Target, 8-oxo-dGTP diphosphatase from Pseudomonadota: MKKPVAAAVVHLDGKILITRRAPGQSLAGLWEFPGGKIEHEESPQECIIRELHEELGVESVAGEILTTTTHAYPGGEIELIAISVELQSTQFTLQVHDRFEWVRPQELLRYNLAPADTPIAQEIIRKYG

Starting antibody Fv, numbered sequentially along each chain: VH: QVQLVQSGAEVKKPGASVKVSCKASGYTWDGSFSNWMRQAPGQGLEWMGWILINNGTTTYADKFQGRVTFTLDTSISTAYMELSRLRSDDTAVYYCARMYHFFDAFEYWGQGTLVTVSS VL: DVVMTQSPLSLPVTLGQPASISCRSSQSLLNKNGLTNLHWYLQKPGQSPQLLIYLASYPASGVPDRFSGSGSGTDFTLKISRVEAEDVGVYYCMQSLREPFTFGQGTKLEIK

Predicted starting complex, target first:
Amino acid sequence: MKKPVAAAVVHLDGKILITRRAPGQSLAGLWEFPGGKIEHEESPQECIIRELHEELGVESVAGEILTTTTHAYPGGEIELIAISVELQSTQFTLQVHDRFEWVRPQELLRYNLAPADTPIAQEIIRKYG
Amino acid sequence: QVQLVQSGAEVKKPGASVKVSCKASGYTWDGSFSNWMRQAPGQGLEWMGWILINNGTTTYADKFQGRVTFTLDTSISTAYMELSRLRSDDTAVYYCARMYHFFDAFEYWGQGTLVTVSS
Amino acid sequence: DVVMTQSPLSLPVTLGQPASISCRSSQSLLNKNGLTNLHWYLQKPGQSPQLLIYLASYPASGVPDRFSGSGSGTDFTLKISRVEAEDVGVYYCMQSLREPFTFGQGTKLEIK
Repeated sequence: MKKPVAAAVVHLDGKILITRRAPGQSLAGLWEFPGGKIEHEESPQECIIRELHEELGVESVAGEILTTTTHAYPGGEIELIAISVELQSTQFTLQVHDRFEWVRPQELLRYNLAPADTPIAQEIIRKYG
Repeated sequence: QVQLVQSGAEVKKPGASVKVSCKASGYTWDGSFSNWMRQAPGQGLEWMGWILINNGTTTYADKFQGRVTFTLDTSISTAYMELSRLRSDDTAVYYCARMYHFFDAFEYWGQGTLVTVSS
Repeated sequence: DVVMTQSPLSLPVTLGQPASISCRSSQSLLNKNGLTNLHWYLQKPGQSPQLLIYLASYPASGVPDRFSGSGSGTDFTLKISRVEAEDVGVYYCMQSLREPFTFGQGTKLEIK
């Protein structure tokens, strides 16, 4: 069984948005692309718009899928879908993150990214770097 | 088949330090965390923290902050836990365990290392 | 800290009979990716713990089908449909949603 998860790739003025998990959460201090679970009958695009509203307090327009990675387990797999996004605002209200950064693609791998987000960063570097 | 093999039992005096090794084999090294737990005689399990295998980023449980250090030697696929200023109530079996990002379960455990702290 | 409470702490069972162990967390263990960060371990006598069930309900590799996990939110159950002699040991639930990761007190299963 596949469990689809969406991740936002926000490319603005030559930089990519990453966010840091807040203290007290699991994997605290690691950086990630914001996103979450795609709900029943929700498209990946609908999901990422909802997730950015919930996590960052901003409205957005979803674009194309950039890459998809999978992570297998005995009950199925997690499918991580990276989606390009344009924000309507950059005035964030953070809910589960304590920081954000705008990072040039070439510099993404200098950040302590969560392991699942590293392949997304590598594709961003290939595409925009 | 992933295996985690820990260093042998140690006897230490109060105030000393101990360094326990955890060597991994039969696995993909990237994308995982080495977690450390301890279990005092006849007691339950207590989480001490983790180290991210990719780059050595660490988190320590507050109880051990300032006394514990996790390190890596990636050339020999080995994680280390060092606990300083030992007290008698640090007597426990210390375990390393492997955790993969999305599952956050301890999938593979070392055999344990008994550390005895006595005067 | 998330408190994990197991019951019973001692579980004498007759061979071939079912067994059930409860685990309750002080807060919901559902993460943003729709996964429940609740895991079960068995520590057999003289051994290190071994993963039994992960994400509340998925058996780990090599775990017999007589073991099952269920539950959501804050209430979780491990069931053994027919207890065998090799099932003796201490069962722990653990949450990995929030740091510090925390374990239940353990349930010691014995054959009576």

All structures and binding effects here are computed predictions, not measurements.

## Trial 1

Problem: Consider VL N33S, at a CDR-L1 asparagine resting against target V5. Does it raise, lower or preserve binding?

Solution: It preserves predicted binding. Serine contacts target G36 and K37 instead, while VH H101 loses a hydrogen bond to target A116. These changes may offset each other. The starting Fv remains the working design.

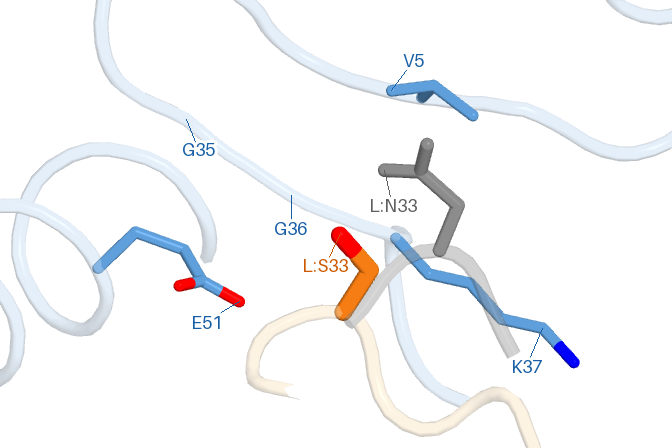
VL N33S near target V5, G36 and K37, with the old side chain gray, the new one orange and target residues blue. Only one of the repeated predictions is pictured each time, with dashes for its possible hydrogen bonds; some don't hold up in repeat predictions, and the text doesn't count them.

## Trial 2

Problem: VL P59 in CDR-L2 grazes target P74. Does VL P59I strengthen the binder's hold?

Solution: No, predicted binding stays roughly where it was. Isoleucine also only grazes target P74, suggesting a peripheral position. Proline stays.

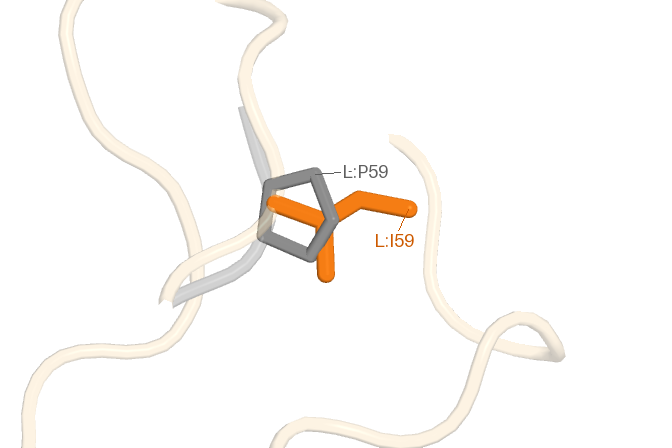
VL P59I, with no target residue close enough to draw.

## Trial 3

Problem: VH F102D replaces a CDR-H3 ring lying against target H71, I78 and A116. VH D104G and VL S96D alter residues that skim target S26. Is this variant predicted to strengthen or weaken binding?

Solution: It is predicted to weaken it greatly and is dropped. No reliable pose emerges. Putting a carboxylate into a largely nonpolar patch is a plausible cause, though the substitutions are not separated.

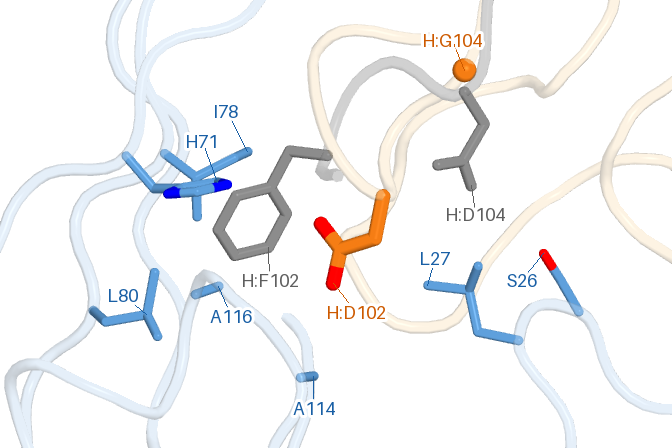
VH F102D and D104G near target S26, H71, I78 and A116.

## Trial 4

Problem: VH F102V shrinks that same ring, VL L35K replaces a CDR-L1 leucine touching target K3 and I78, and VL P59I returns beside target P74. Does the combination help or hurt?

Solution: It hurts predicted binding badly, gives no dependable pose and is discarded. VL P59I is neutral alone, so suspicion falls on valine's shorter reach or on placing a lysine beside the positive target K3.

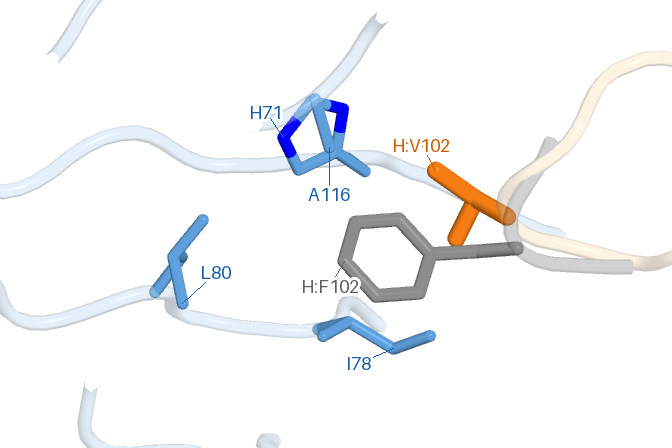
VH F102V, laid onto the earlier design's pose, near target H71, I78, L80 and A116.

## Trial 5

Problem: VH Y100 in CDR-H3 makes no consistent contact with the target. Does VH Y100H affect binding?

Solution: It seems to: predicted binding improves, and the substitution enters the working design. Histidine makes no consistent contact either, and neighboring VH H101 loses packing with target L27 and A114 and its hydrogen bond to target A116. The contacts do not explain the gain.

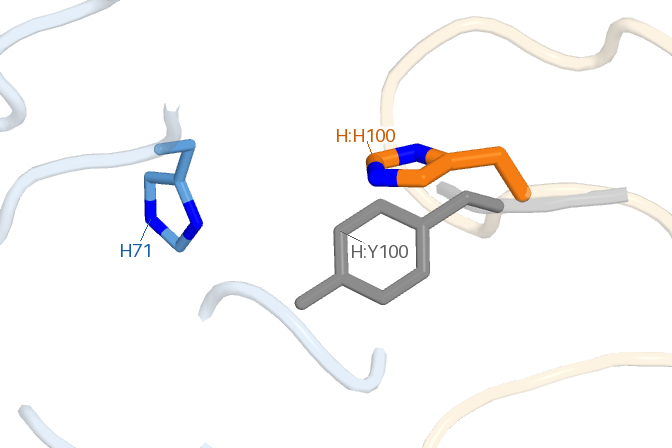
VH Y100H near target H71.

## Trial 6

Problem: VL L35 touches target K3 and I78. VL E99 in CDR-L3 lies against target Q25 and S26 and hydrogen-bonds to the target backbone at G24 and L27. What are VL L35F and E99S likely to do to binding?

Solution: They are predicted to diminish it sharply and are not kept. Phenylalanine meets target K3 and K37, while serine retains only the backbone bond to target G24. Losing glutamate's hold on this loop may be the main cost, though neither substitution is tried alone.

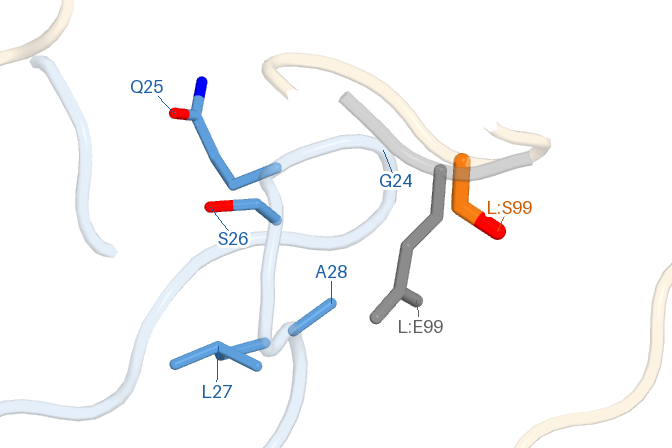
VL E99S beside the target loop from G24 to A28.

## Trial 7

Problem: Consider VL Y54F, Y58F and R98Q. Framework VL Y54 contacts target Y73 and P74, VL Y58 in CDR-L2 contacts target Y73 and G75, and VL R98 in CDR-L3 brushes target G24 to S26. Do they raise, lower or preserve binding?

Solution: They lower predicted binding and are dropped. VL F54 and Q98 keep their neighbors, VL F58 shifts to target M1 and K3, and VH W50 loses target L30. The tyrosine hydroxyls may help position the rings, but no single cause is isolated.

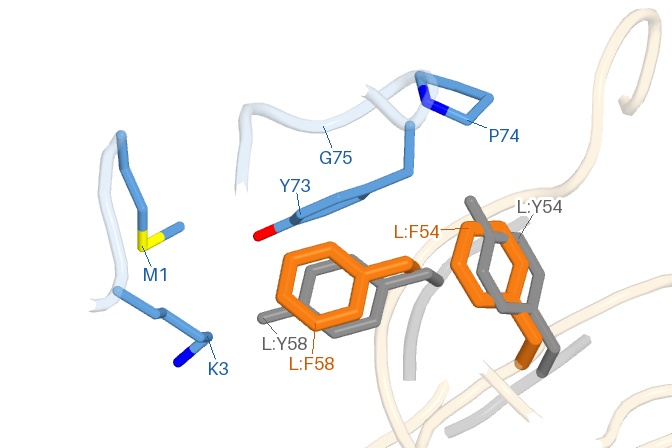
VL Y58F and Y54F near target M1, K3, Y73, P74 and G75.

## Trial 8

Problem: VL L35 sits against target K3 and I78, and VL L97 in CDR-L3 shares a backbone hydrogen bond with target S26. Do VL L35F and L97A strengthen the binder's hold?

Solution: Yes, predicted binding strengthens, and both join the working design. Phenylalanine keeps leucine's partners and adds target V5 and K37, while alanine preserves the backbone bond. VH H100, F102 and F103 gain target Y73, L80 and K3, respectively. The broader ring plausibly covers the target's strands better, though alanine may contribute. The result also points toward VL E99S as the liability in trial 6.

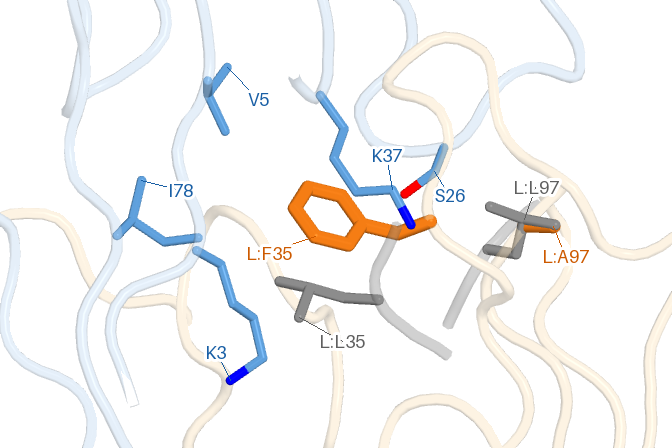
VL L35F and L97A with target K3, V5, S26, K37 and I78.

## Trial 9

Problem: VH G31 in CDR-H1 just reaches target P115. Is the VH G31W variant predicted to strengthen or weaken binding?

Solution: Neither; predicted binding stays about the same, and glycine remains. Tryptophan covers target H71, P115 and P119, but VH D104 loses a hydrogen bond to target S26, possibly offsetting the added packing.

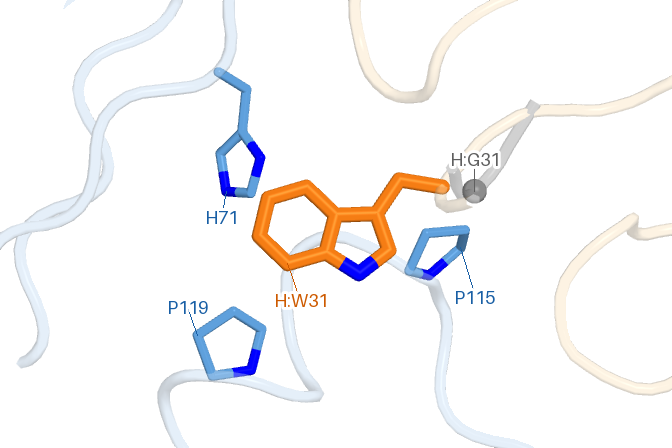
VH G31W with target H71, P115 and P119.

## Trial 10

Problem: VL K32 in CDR-L1 forms salt bridges with target E32 and E55, bonds to the target G35 backbone, and touches target V96 and the like-charged R21. VL Y54 now touches and hydrogen-bonds to target G75. Do VL K32R and Y54A help or hurt?

Solution: They hurt predicted binding and are discarded. Arginine merely grazes target E51, and alanine has no lasting contact. The bulkier charged group may fit lysine's site poorly, or losing the tyrosine ring may loosen the hold around target G75.

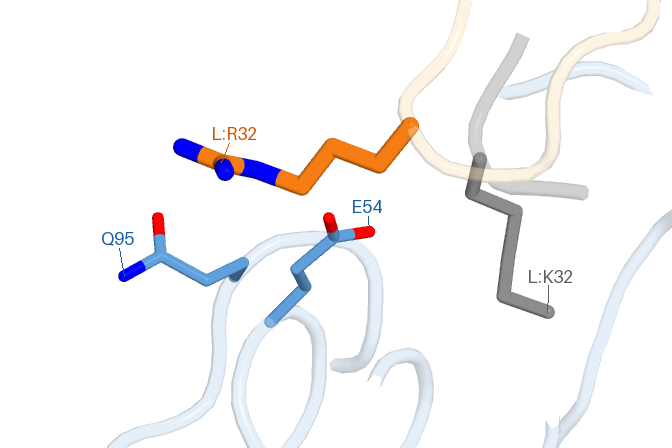
VL K32R near target E54 and Q95, with the old binder laid onto the new pose.

## Trial 11

Problem: VH F103D replaces a CDR-H3 ring contacting target K3, Y73 and I78, and VL K32S replaces the lysine paired with target E32 and E55. Do they affect binding?

Solution: They don't appear to: predicted binding is similar, and the working design stands. Aspartate still meets target Y73. Serine touches target V96 and hydrogen-bonds to target R21, while VL N31 gains bonds to target R21 and S26. These bonds, with less charge repulsion, may compensate for the lost salt bridges.

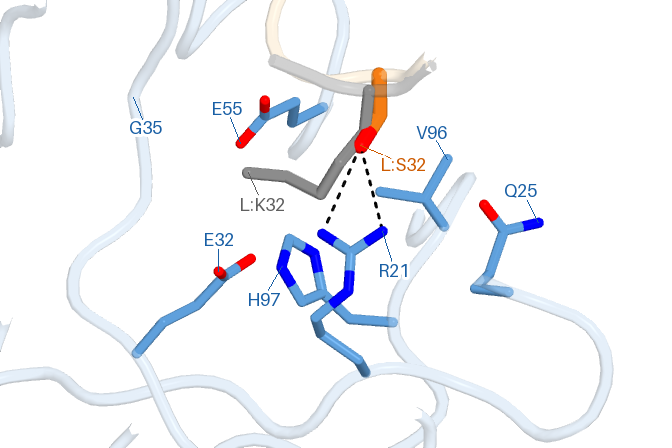
VL K32S among target R21, E32, E55 and V96.

## Trial 12

Problem: VH G31 skims target P115, VH L52 in CDR-H2 presses against it, and VL Y58 now contacts target K3. What are VH G31M, VH L52D and VL Y58F likely to do to binding?

Solution: They are expected to diminish it greatly and are dropped. Methionine finds no stable partner, aspartate only brushes target N112, and phenylalanine stays on target K3. Replacing leucine with a charge beside a nonpolar proline is a likely cost, though it is not isolated.

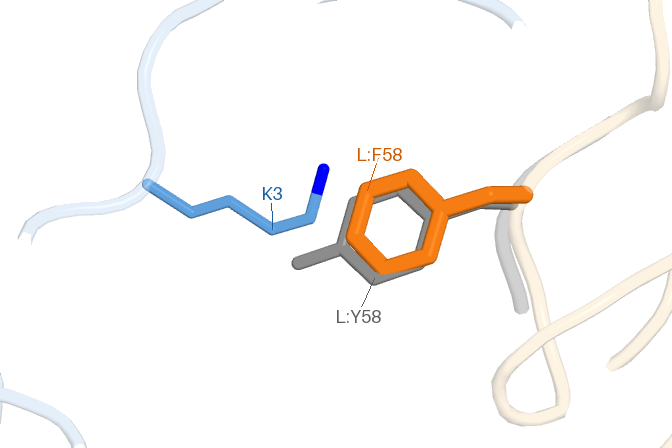
VL Y58F beside target K3.

## Trial 13

Problem: Consider VH F33Y, VH L52Y and VL Y58H. VH F33 in CDR-H1 nestles against target L27, L30 and P115, VH L52 meets target P115, and VL Y58 meets target K3. Do they raise, lower or preserve binding?

Solution: They lower predicted binding severely and are not kept. The pose is too uncertain to read contacts. Two larger, hydroxyl-bearing side chains may crowd the nonpolar patch around target P115, though the histidine could also matter.

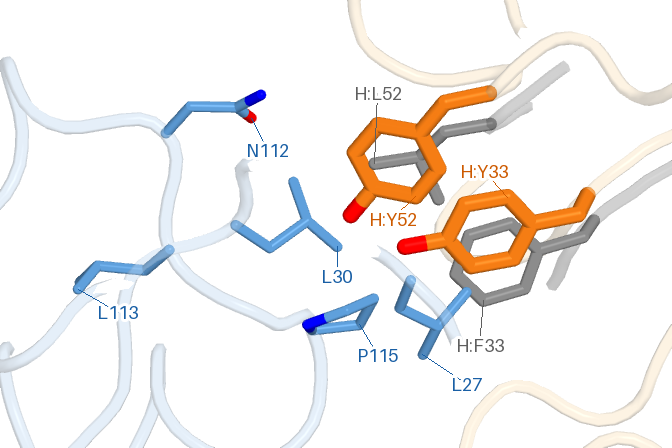
VH F33Y and L52Y near target L27, L30, N112 and P115.

## Trial 14

Problem: VL Y58 rests on target K3. Does VL Y58L strengthen the binder's hold?

Solution: No, modelled binding hardly moves, and tyrosine stays. Leucine scarcely reaches target K3, and VL Y54 switches its hydrogen bond from target G75 to P74. An aromatic ring seems dispensable at VL 58.

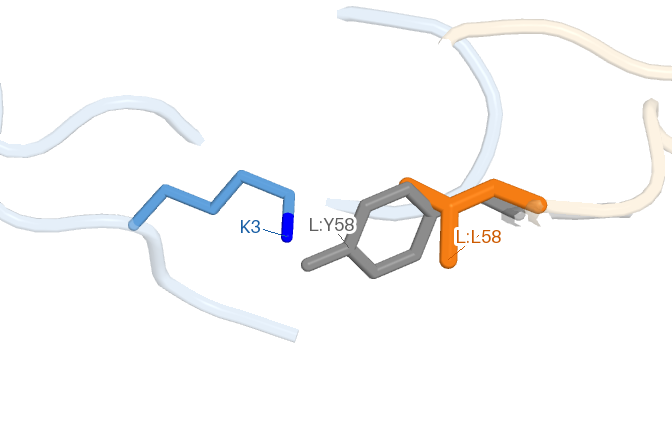
VL Y58L beside target K3.

## Trial 15

Problem: VH F103 contacts target K3, Y73 and I78, VL N33 shares a backbone bond with target K37, and VL R98 skims target G24 to S26. Is the variant with VH F103I, VL N33I and VL R98Y predicted to strengthen or weaken binding?

Solution: It is predicted to strengthen it, and all three enter the working design. VH I103 retains target Y73 and I78. VL I33 keeps the backbone bond and adds packing against target G36 and K37. VL Y98 remains peripheral, and VL Y54 trades its bond to target G75 for one to Y73. Added nonpolar packing at VL 33 may help, but the gain belongs to the set.

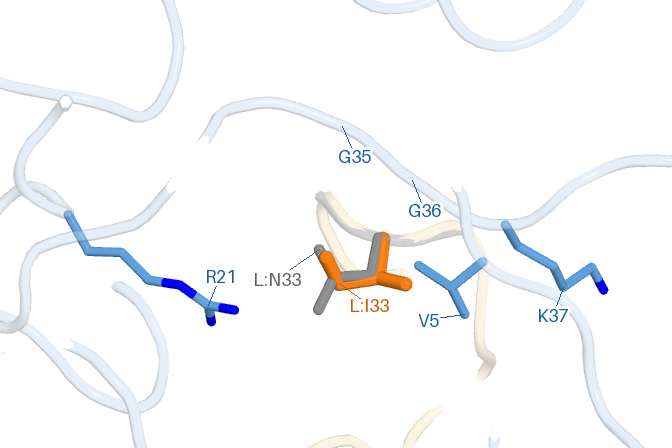
VL N33I near target V5, G36 and K37.

## Trial 16

Problem: VH G31 grazes target P115, VH T57 in CDR-H2 grazes target L30 and N112, and the backbone of VL G34 in CDR-L1 bonds to target K37. Do VH G31N, VH T57A and VL G34D help or hurt?

Solution: Neither; predicted binding is much the same, so none is kept. Asparagine settles against target P115, and alanine stays marginal. Aspartate forms a salt bridge with target R21, perhaps offset by losing the backbone bond and the contact between VL I33 and target G36.

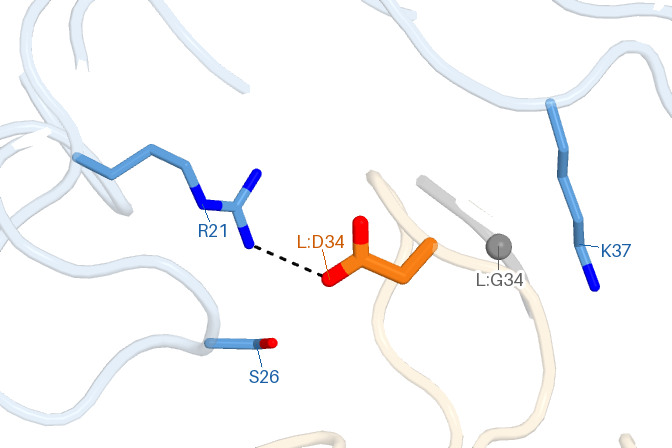
VL G34D with target R21, S26 and K37.

## What the target wants

The best design comes from trial 15 and is predicted to bind far better than the start, with a confidently modelled interface. It carries VH Y100H and F103I, and VL N33I, L35F, L97A and R98Y.

Its sequence: VH: QVQLVQSGAEVKKPGASVKVSCKASGYTWDGSFSNWMRQAPGQGLEWMGWILINNGTTTYADKFQGRVTFTLDTSISTAYMELSRLRSDDTAVYYCARMHHFIDAFEYWGQGTLVTVSS VL: DVVMTQSPLSLPVTLGQPASISCRSSQSLLNKIGFTNLHWYLQKPGQSPQLLIYLASYPASGVPDRFSGSGSGTDFTLKISRVEAEDVGVYYCMQSAYEPFTFGQGTKLEIK

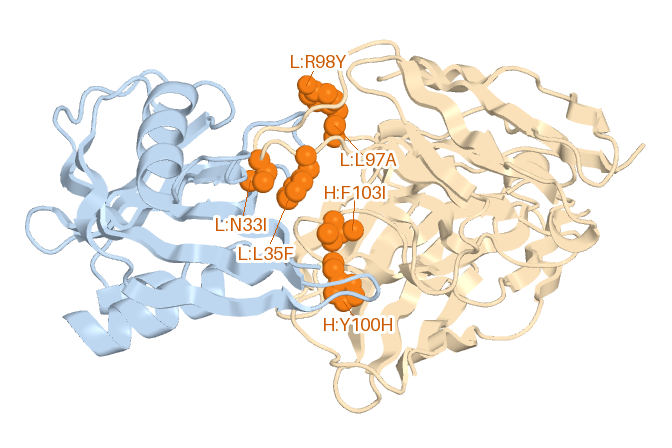
The final complex, with the target pale blue, the binder pale orange and side chains that differ from the start as orange spheres.

The predictions favor nonpolar side chains on two surfaces. VH F33, W50 and L52 cover the patch formed by target L27, L30 and P115. VH F102 and I103, with VL I33 and F35, cover the strands around target V5, K37, I78 and L80.

They also favor keeping the polar anchors: VL E99 on the target loop from G24 to L27, and VL Y54 beside target Y73. VL 97 bonds through its backbone, so alanine suffices. Histidine is preferred to tyrosine at VH 100, for unclear reasons. VL K32 pairs with target E32 and E55, although serine there is tolerated alongside VH F103D.

The predictions discourage charges at VH 52, VH 102 and VL 35, a smaller residue at VH 102, tyrosines at VH 33 and 52, arginine at VL 32, and trimming VL E99 or Y54. Each of these warnings rests on combined substitutions. Single substitutions at VH 31, VL 58 and VL 59 bring no predicted gain, even where they add contacts.